Scientist: The target is a bacterial Ig-like domain-containing protein from Thermoplasmata.

Target sequence: MIGIDDLPPSVKIISPKNGIYVKGKRIFPATMPIIIGDVTVEAEAKDNDTHITSVAFYFDEKFMKNDSMPPYTWLMNVNETGMHEIKVIAYDVATNSAIDMKKILIISAKK

Starting binder sequence: MSAEEELERLEREAAELASTEVMMSLNEEEKRKLIDIGKRYYDAIDKGMPVEVFIRYIKELLDLLREVRRRLEQ

Structure prediction before any mutation:
Amino acid sequence: MIGIDDLPPSVKIISPKNGIYVKGKRIFPATMPIIIGDVTVEAEAKDNDTHITSVAFYFDEKFMKNDSMPPYTWLMNVNETGMHEIKVIAYDVATNSAIDMKKILIISAKK
Amino acid sequence: MSAEEELERLEREAAELASTEVMMSLNEEEKRKLIDIGKRYYDAIDKGMPVEVFIRYIKELLDLLREVRRRLEQ
């Protein structure tokens, strides 16, 4: 195998970015993602030599969604005010994996 | 200092004021104000408004965040 067994895929959470999101739109600057309402979480995953099989989305270590087709997205509508962590795991056809994580702040709009 | 430089500076200040403590402490009226400012800011982007409009909206955001911080210190 030409480097596939030794090379994990890459994955990155590309949304949400640092900033305040209101109704899914990033509108104000911030030093971390601050989410008021819903947001679509998006991951970018790629592998030079093989296909990405899927991307799994986790919220505070709890499995939320598996997406097998790009764009890899998860509509997050969690209503739990506080600091939370999004994790994504990308898998390739050679069963290698890669992880990315991002801390976010959620502010419940229905308090 | 140019208007663009002023906007960037105000944006940095707003980002620093939007701490976890301040944001978690928003009451319902303060949340509504924040959402309203956000809607007007986004609408201004869509309309291609000049930089001075964004400076005004960032200043409104700063005033709101400072008010929240003052309330927390009582």

Colleague: All the structures and effects discussed here are predictions from modelling, with no experimental test behind them.

Scientist: What happens when the binder takes K31A, Y41D and I58V?

Colleague: That mutant is predicted to be strongly deleterious, so the starting design remains the current lead. Originally, binder K31 rests against target I107, while binder Y41 and I58 both contact target F28. The mutant has no reliable docked position. Shrinking all three side chains and putting a charge beside a phenyl ring probably weakens the hydrophobic contact, though the causes can't be separated.

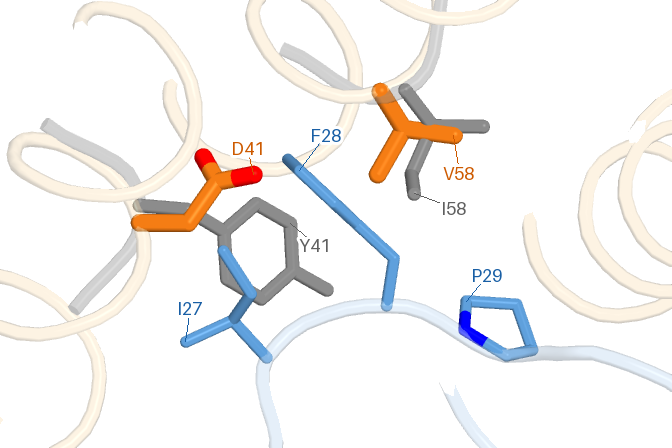
Y41D and I58V are overlaid on the earlier pose near target I27, F28 and P29, with old side chains gray, new ones orange and target residues blue. These views use one predicted model apiece and draw its polar contacts as dashes; the description keeps to bonds found in a majority of the models.

Scientist: How about S25A, R56K and L61G?

Colleague: They are predicted to be neutral, and the current lead stays. Binder positions 25 and 56 make no lasting target contact in either form. In helix 4, L61 lies against target F28, which glycine only grazes. Other contacts shift in both directions: binder M23, for example, trades target L105 for I20. Those shifts may offset one another.

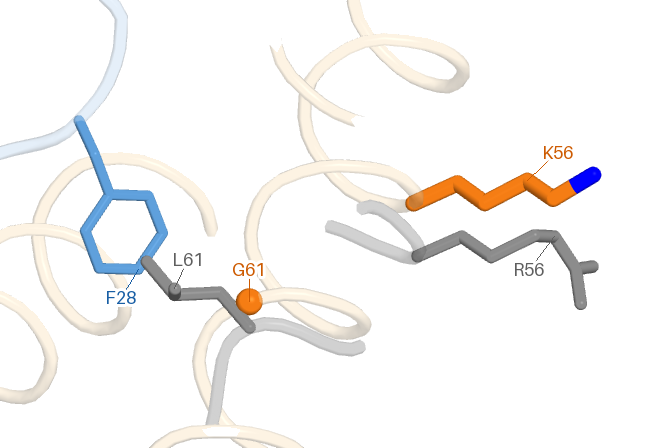
L61G and R56K are shown with target F28.

Scientist: What about E28D with L34W?

Colleague: A predicted loss, so neither is kept. Binder E28 only brushes target K111, whereas binder L34, in helix 3, sits against target I36. Afterwards the complex can't be modelled with confidence. Tryptophan may be too bulky for the leucine's space, but it isn't tested alone.

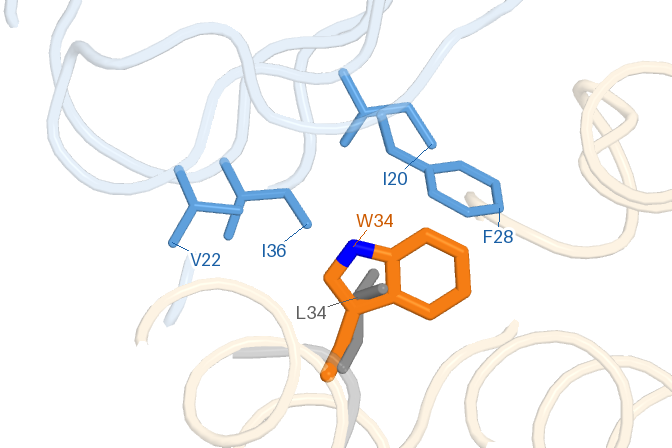
L34W is shown with target I20, V22, F28 and I36.

Scientist: And A18W together with I35W?

Colleague: The pair is predicted to be very harmful and is dropped. Binder A18, in a loop, lightly touches target I20 and I34, and binder I35 leans on target I36. With the tryptophans, no dependable binding pose emerges. Either large ring could crowd these hydrophobic strand residues and hold the surfaces apart.

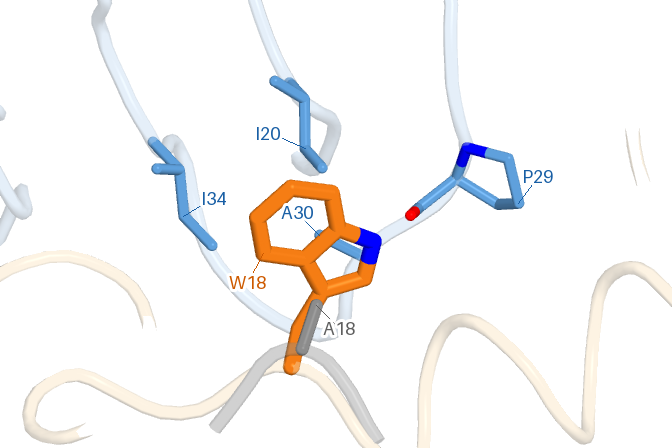
A18W is overlaid on the earlier pose beside target I20, P29, A30 and I34.

Scientist: What do E11Q, A14G and R40K do?

Colleague: They are predicted to be beneficial, and this mutant becomes the current lead. In helix 1, glutamine keeps the glutamate's contact with target P29 while shedding its charge. Binder A14 has no regular partner, but glycine there just reaches target F28 and P29. Position 40 stays clear of the target. Helix 1 may settle more comfortably on this loop, although such small contact changes don't fully explain the gain.

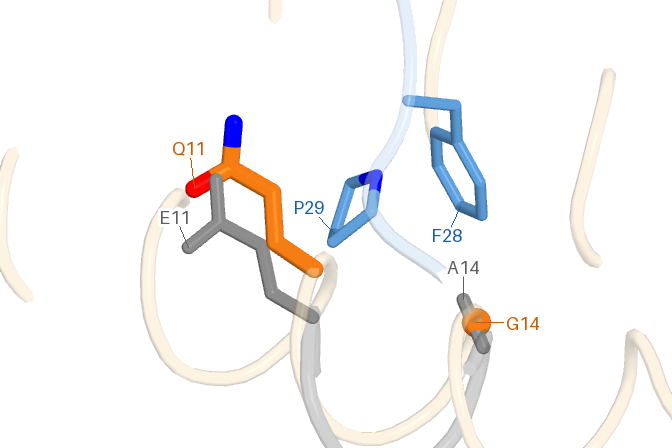
E11Q and A14G are shown with target F28 and P29.

Scientist: Suppose that design takes K39L and L61G.

Colleague: The result is a predicted loss, leaving the current lead in place. Binder K39 puts a positive charge near target K23. Leucine removes that repulsion but hardly reaches K23, and glycine at 61 gives up target F28 entirely. A new hydrogen bond from binder Y42 to target K25 apparently doesn't compensate. Since L61G also appears in a neutral mutant, I wouldn't blame it alone.

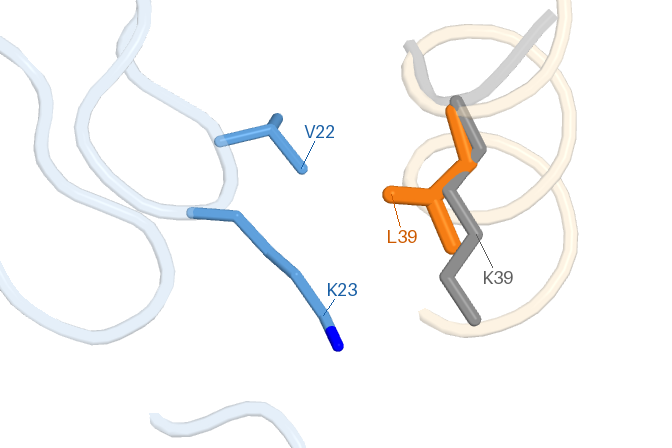
K39L is shown with target V22 and K23.

Scientist: What comes of I35M and L61R?

Colleague: A large predicted loss, and both are discarded. Binder I35 contacts target I36 and binder L61 contacts target F28, but the mutant has no trustworthy placement. Flexible methionine may fit less snugly than branched isoleucine, and arginine brings a charge to a hydrophobic contact. Either could be responsible.

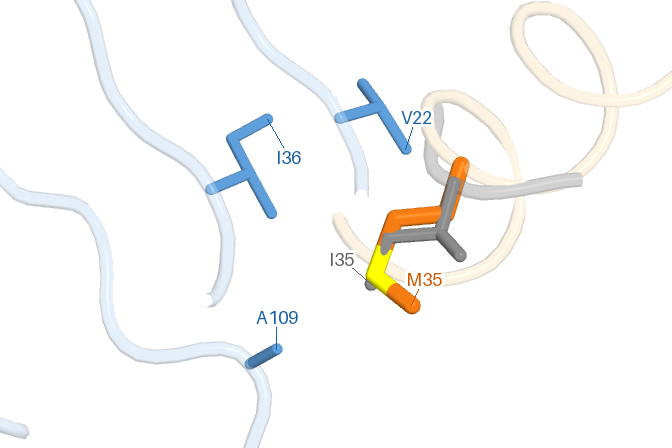
I35M is shown with target V22, I36 and A109.

Scientist: How do K31L and E73Q fare?

Colleague: This combination is predicted to be helpful and becomes the current lead. Binder K31, in helix 3, touches target I107 and hydrogen-bonds to the backbone of target S108. Leucine gives up that bond but nestles among target I36, I107 and A109, a nonpolar patch that suits it. Position 73 makes no persistent contact before or after, so leucine is the likelier contributor.

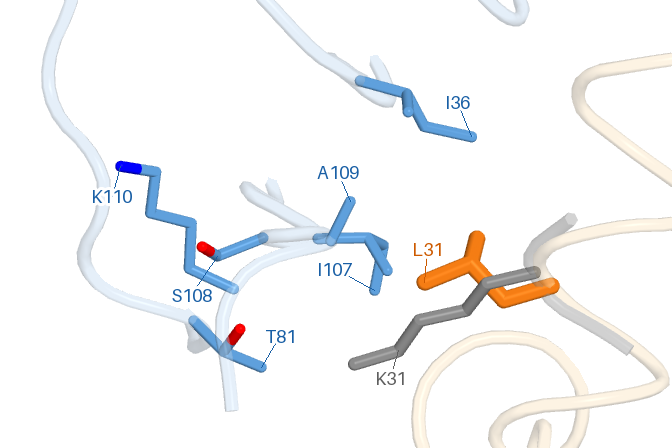
K31L is shown with target I36, T81, I107, S108, A109 and K110.

Scientist: What if Q11R and T20P are added?

Colleague: Another predicted gain, so both carry into the current lead. Arginine maintains the contact with target P29. In helix 2, binder T20 touches target M83 and L105, while proline retains only M83. Elsewhere, binder I37 and Y41 come against target F28, as binder M24 leaves target T81 and binder L34 loosens from target I36. The benefit may come from a slight reseating of the binder, which I can't assign to either mutation.

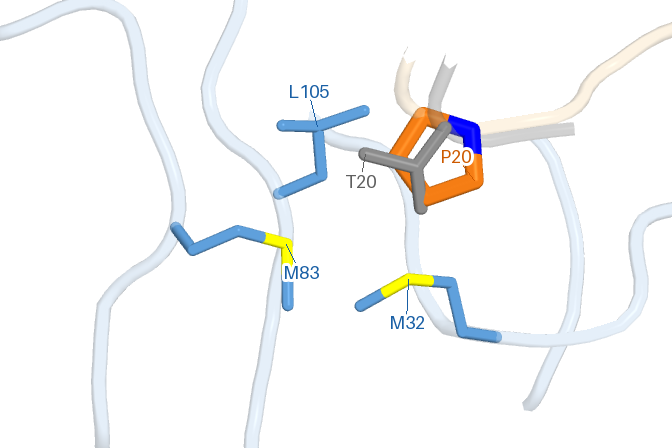
T20P is shown with target M32, M83 and L105.

Scientist: What is the effect of I58F and L61F?

Colleague: They are predicted to be harmless but bring no advantage, so the current lead is unchanged. Both helix 4 positions still contact target F28, with binder F58 also reaching target P29 and binder F61 reaching target I20. There seems to be room for aromatic rings, yet the extra contact doesn't improve the design.

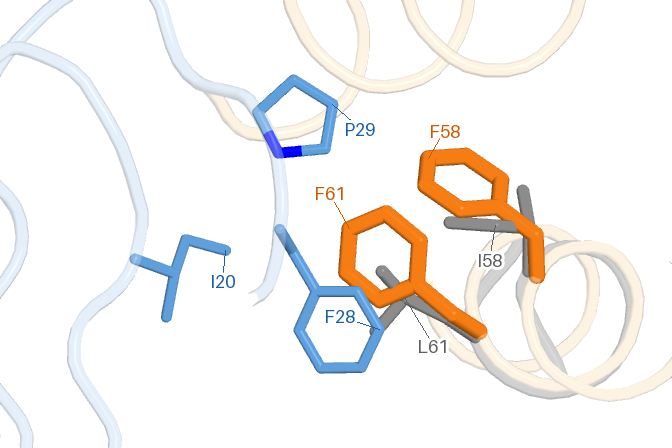
I58F and L61F are shown with target I20, F28 and P29.

Scientist: And Y42R, E52A and L61G?

Colleague: These are predicted to be neutral overall and aren't adopted. Binder Y42 hydrogen-bonds to target K25 and lies along K25 and I27. Arginine keeps I27 and bonds to the backbone of target R26 instead. Position 52 stays off the interface, and glycine at 61 scarcely meets target F28. Binder M24 and I58 gain contacts, but binder L31 loses its hydrophobic patch, so this looks like an even trade.

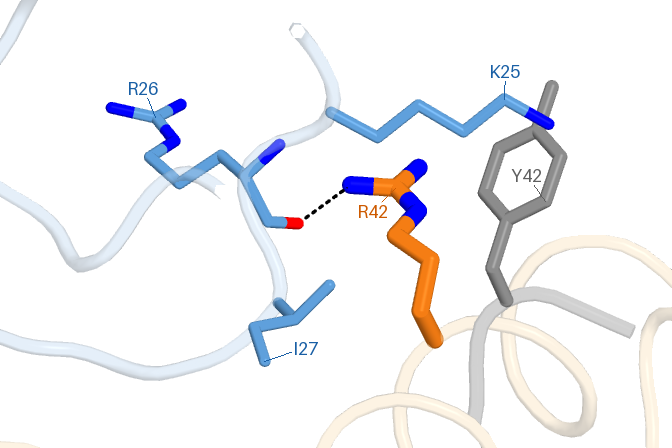
Y42R is shown with target K25, R26 and I27.

Scientist: What about L34F with R69L?

Colleague: That mutant is predicted to be deleterious, and the current lead stands. Binder L34 only skims target V22, F28 and I36, whereas phenylalanine presses on target I20 and I36. However, binder I37 and Y41 both lose target F28. With position 69 away from the target, a plausible reading is that the larger ring displaces its neighbours on helix 3.

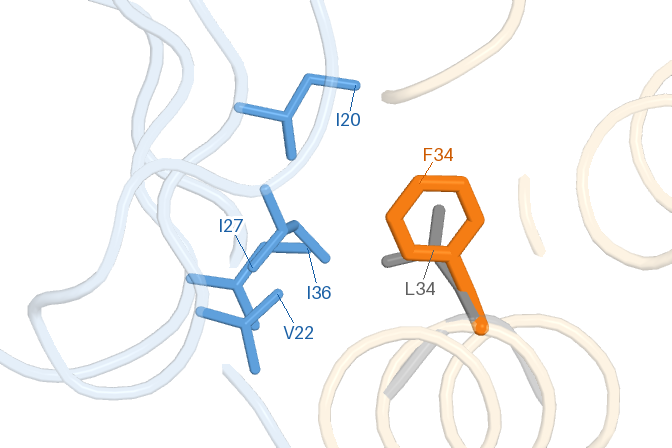
L34F is shown with target I20, V22, I27 and I36.

Scientist: Where do K39M and L61Y take the design?

Colleague: To a predicted gain, and they enter the current lead. Methionine removes the like-charge pairing with target K23 and lies against both target V22 and K23. Its long, unbranched chain may reach where leucine couldn't. Tyrosine at 61 preserves the contact with target F28, although binder I37 loses its own. The clearer chemical improvement is at 39, but neither mutation is isolated.

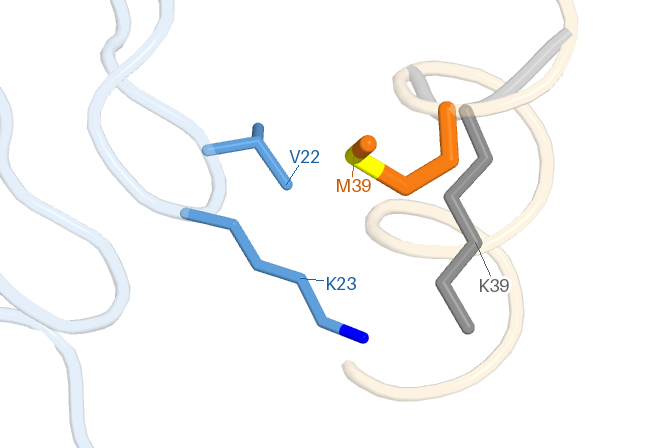
K39M is shown with target V22 and K23.

Scientist: How does it respond to L26W and L34P?

Colleague: They are predicted to be severely harmful, so both are left out. Binder L26, in a loop, makes a backbone hydrogen bond to target K111, which disappears with tryptophan. Proline at 34 swaps light contact with target V22 and I36 for a faint one with F28, and binder L31 loses target I36. Proline lacks the amide hydrogen that a helix relies on, so it may distort helix 3.

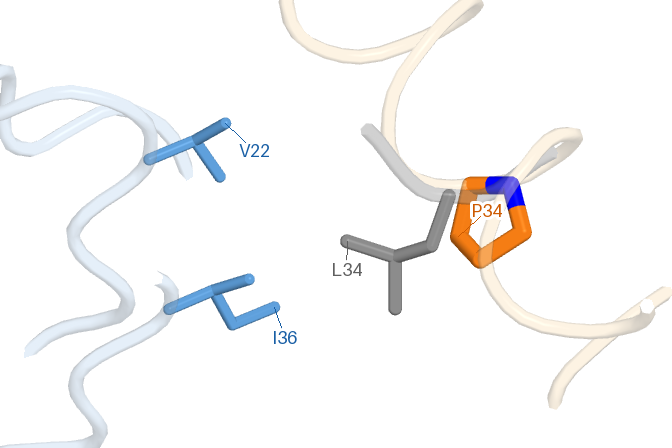
L34P is shown with target V22 and I36.

Scientist: What happens with R11H, M24I and L26E?

Colleague: The set is predicted to be harmful and isn't carried forward. In the current lead, binder R11 hydrogen-bonds to the backbone of target I27 and touches P29, while the shorter histidine keeps only P29. Binder M24 contacts target G82 and L105, but isoleucine retains just L105. Positions 24 and 26 also lose their backbone bonds to target K111, leaving glutamate barely against target I107. These losses probably add up.

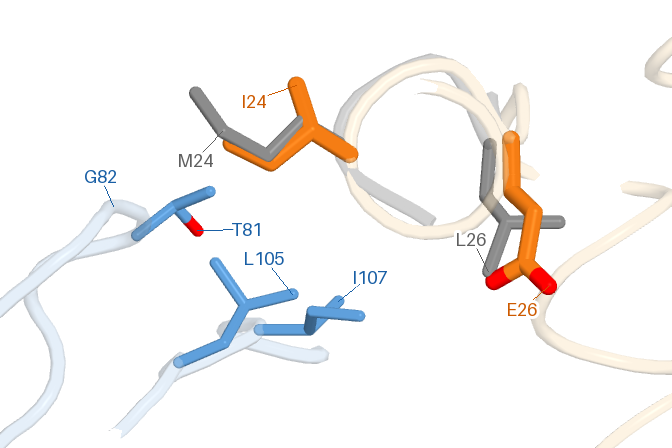
M24I and L26E are shown with target T81, G82, L105 and I107.

Scientist: And R11Y with M23K?

Colleague: A heavy predicted loss, with no change to the current lead. Binder M23, in helix 2, sits among target I20, I34, L105 and I107, and the mutant can't be docked convincingly. Burying a lysine's charge in that hydrophobic cluster should be costly. Tyrosine may also forfeit the bond that binder R11 makes to target I27, so the blame could be shared.

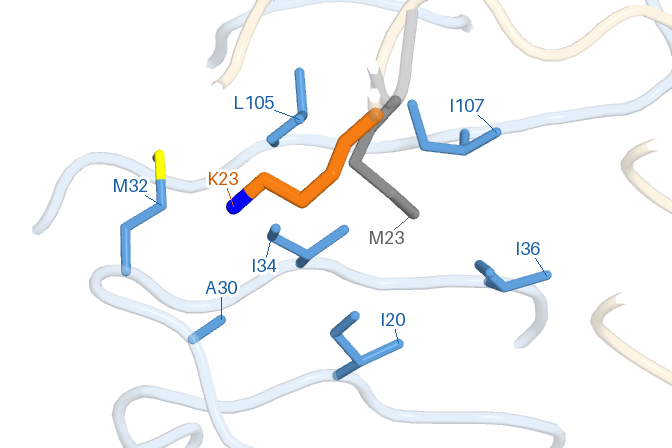
M23K is overlaid on the earlier pose among target I20, A30, M32, I34, I36, L105 and I107.

Scientist: What do M23L and M24L do?

Colleague: Together they are predicted to be neutral, so the methionines stay. Leucine at 23 loses target I20 but holds I34, L105 and I107. At 24 it keeps target L105 and gains I107, giving up G82 and the backbone bond to K111. This surface seems to accept another nonpolar side chain of similar size, and that bond appears dispensable here.

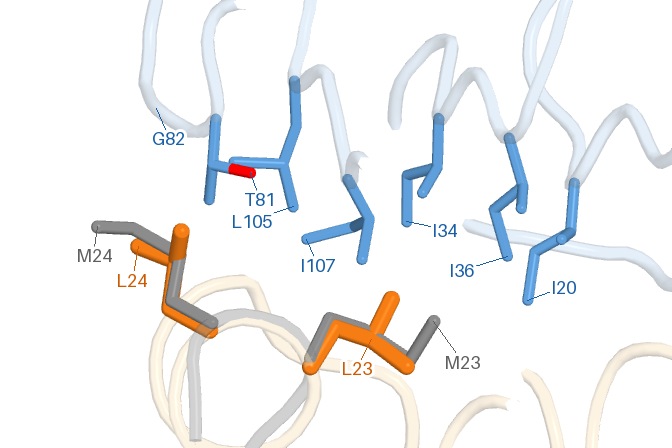
M23L and M24L are shown with target I20, I34, I36, T81, G82, L105 and I107.

Scientist: How about L26M, L31F and Y61H?

Colleague: They are predicted to be deleterious and aren't kept. Position 26 again loses its backbone bond to target K111. Phenylalanine at 31 keeps target I36 and I107 but misses A109, while histidine at 61 still meets target F28. Despite some new contacts elsewhere, binder R11 loses its bond to target I27, binder I35 leaves target I36, and binder M39 leaves target V22. The ring at 31 might be shifting helix 3.

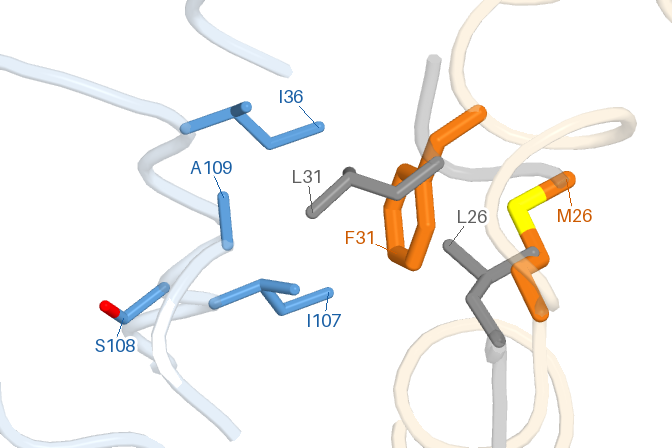
L31F and L26M are shown with target I36, I107, S108 and A109.

Scientist: Which design is best overall?

Colleague: The one that acquires K39M and L61Y. Relative to the start it carries E11R, A14G, T20P, K31L, K39M, R40K, L61Y and E73Q, for a large predicted gain and a confidently modelled interface.

Final binder sequence: MSAEEELERLRREGAELASPEVMMSLNEEELRKLIDIGMKYYDAIDKGMPVEVFIRYIKEYLDLLREVRRRLQQ

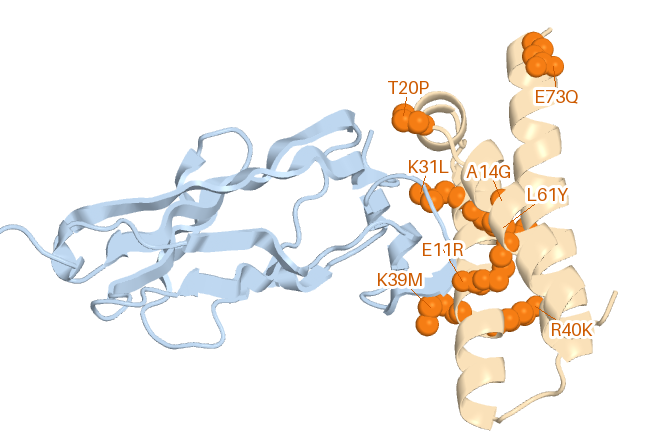
The whole final complex is shown with the target pale blue, the binder pale orange and side chains that differ from the start as orange spheres.

Scientist: So what does this target want from a binder?

Colleague: The predictions favor medium-sized hydrophobic side chains over its strands. That means methionine or leucine at binder 23 and 24 against target I34, L105 and I107, leucine at 31 among target I36, I107 and A109, and isoleucine at 35 on target V22 and I36. Beside target K23, they favor a long, uncharged residue such as methionine at 39.

Target F28 is covered by binder Y41, I58 and Y61, though position 61 shows some tolerance. Around the edges, the favored design has binder R11 bonding to the backbone of target I27, A15 on target P29 and A30, Y42 along target K25, and L26 holding a backbone bond to target K111.

Most mutations come in groups, so the cautions are inferences. The predictions argue against charges at binder 23, 41 or 61, large rings at 18, 31, 34 or 35, methionine at 35, proline at 34, and replacing L26.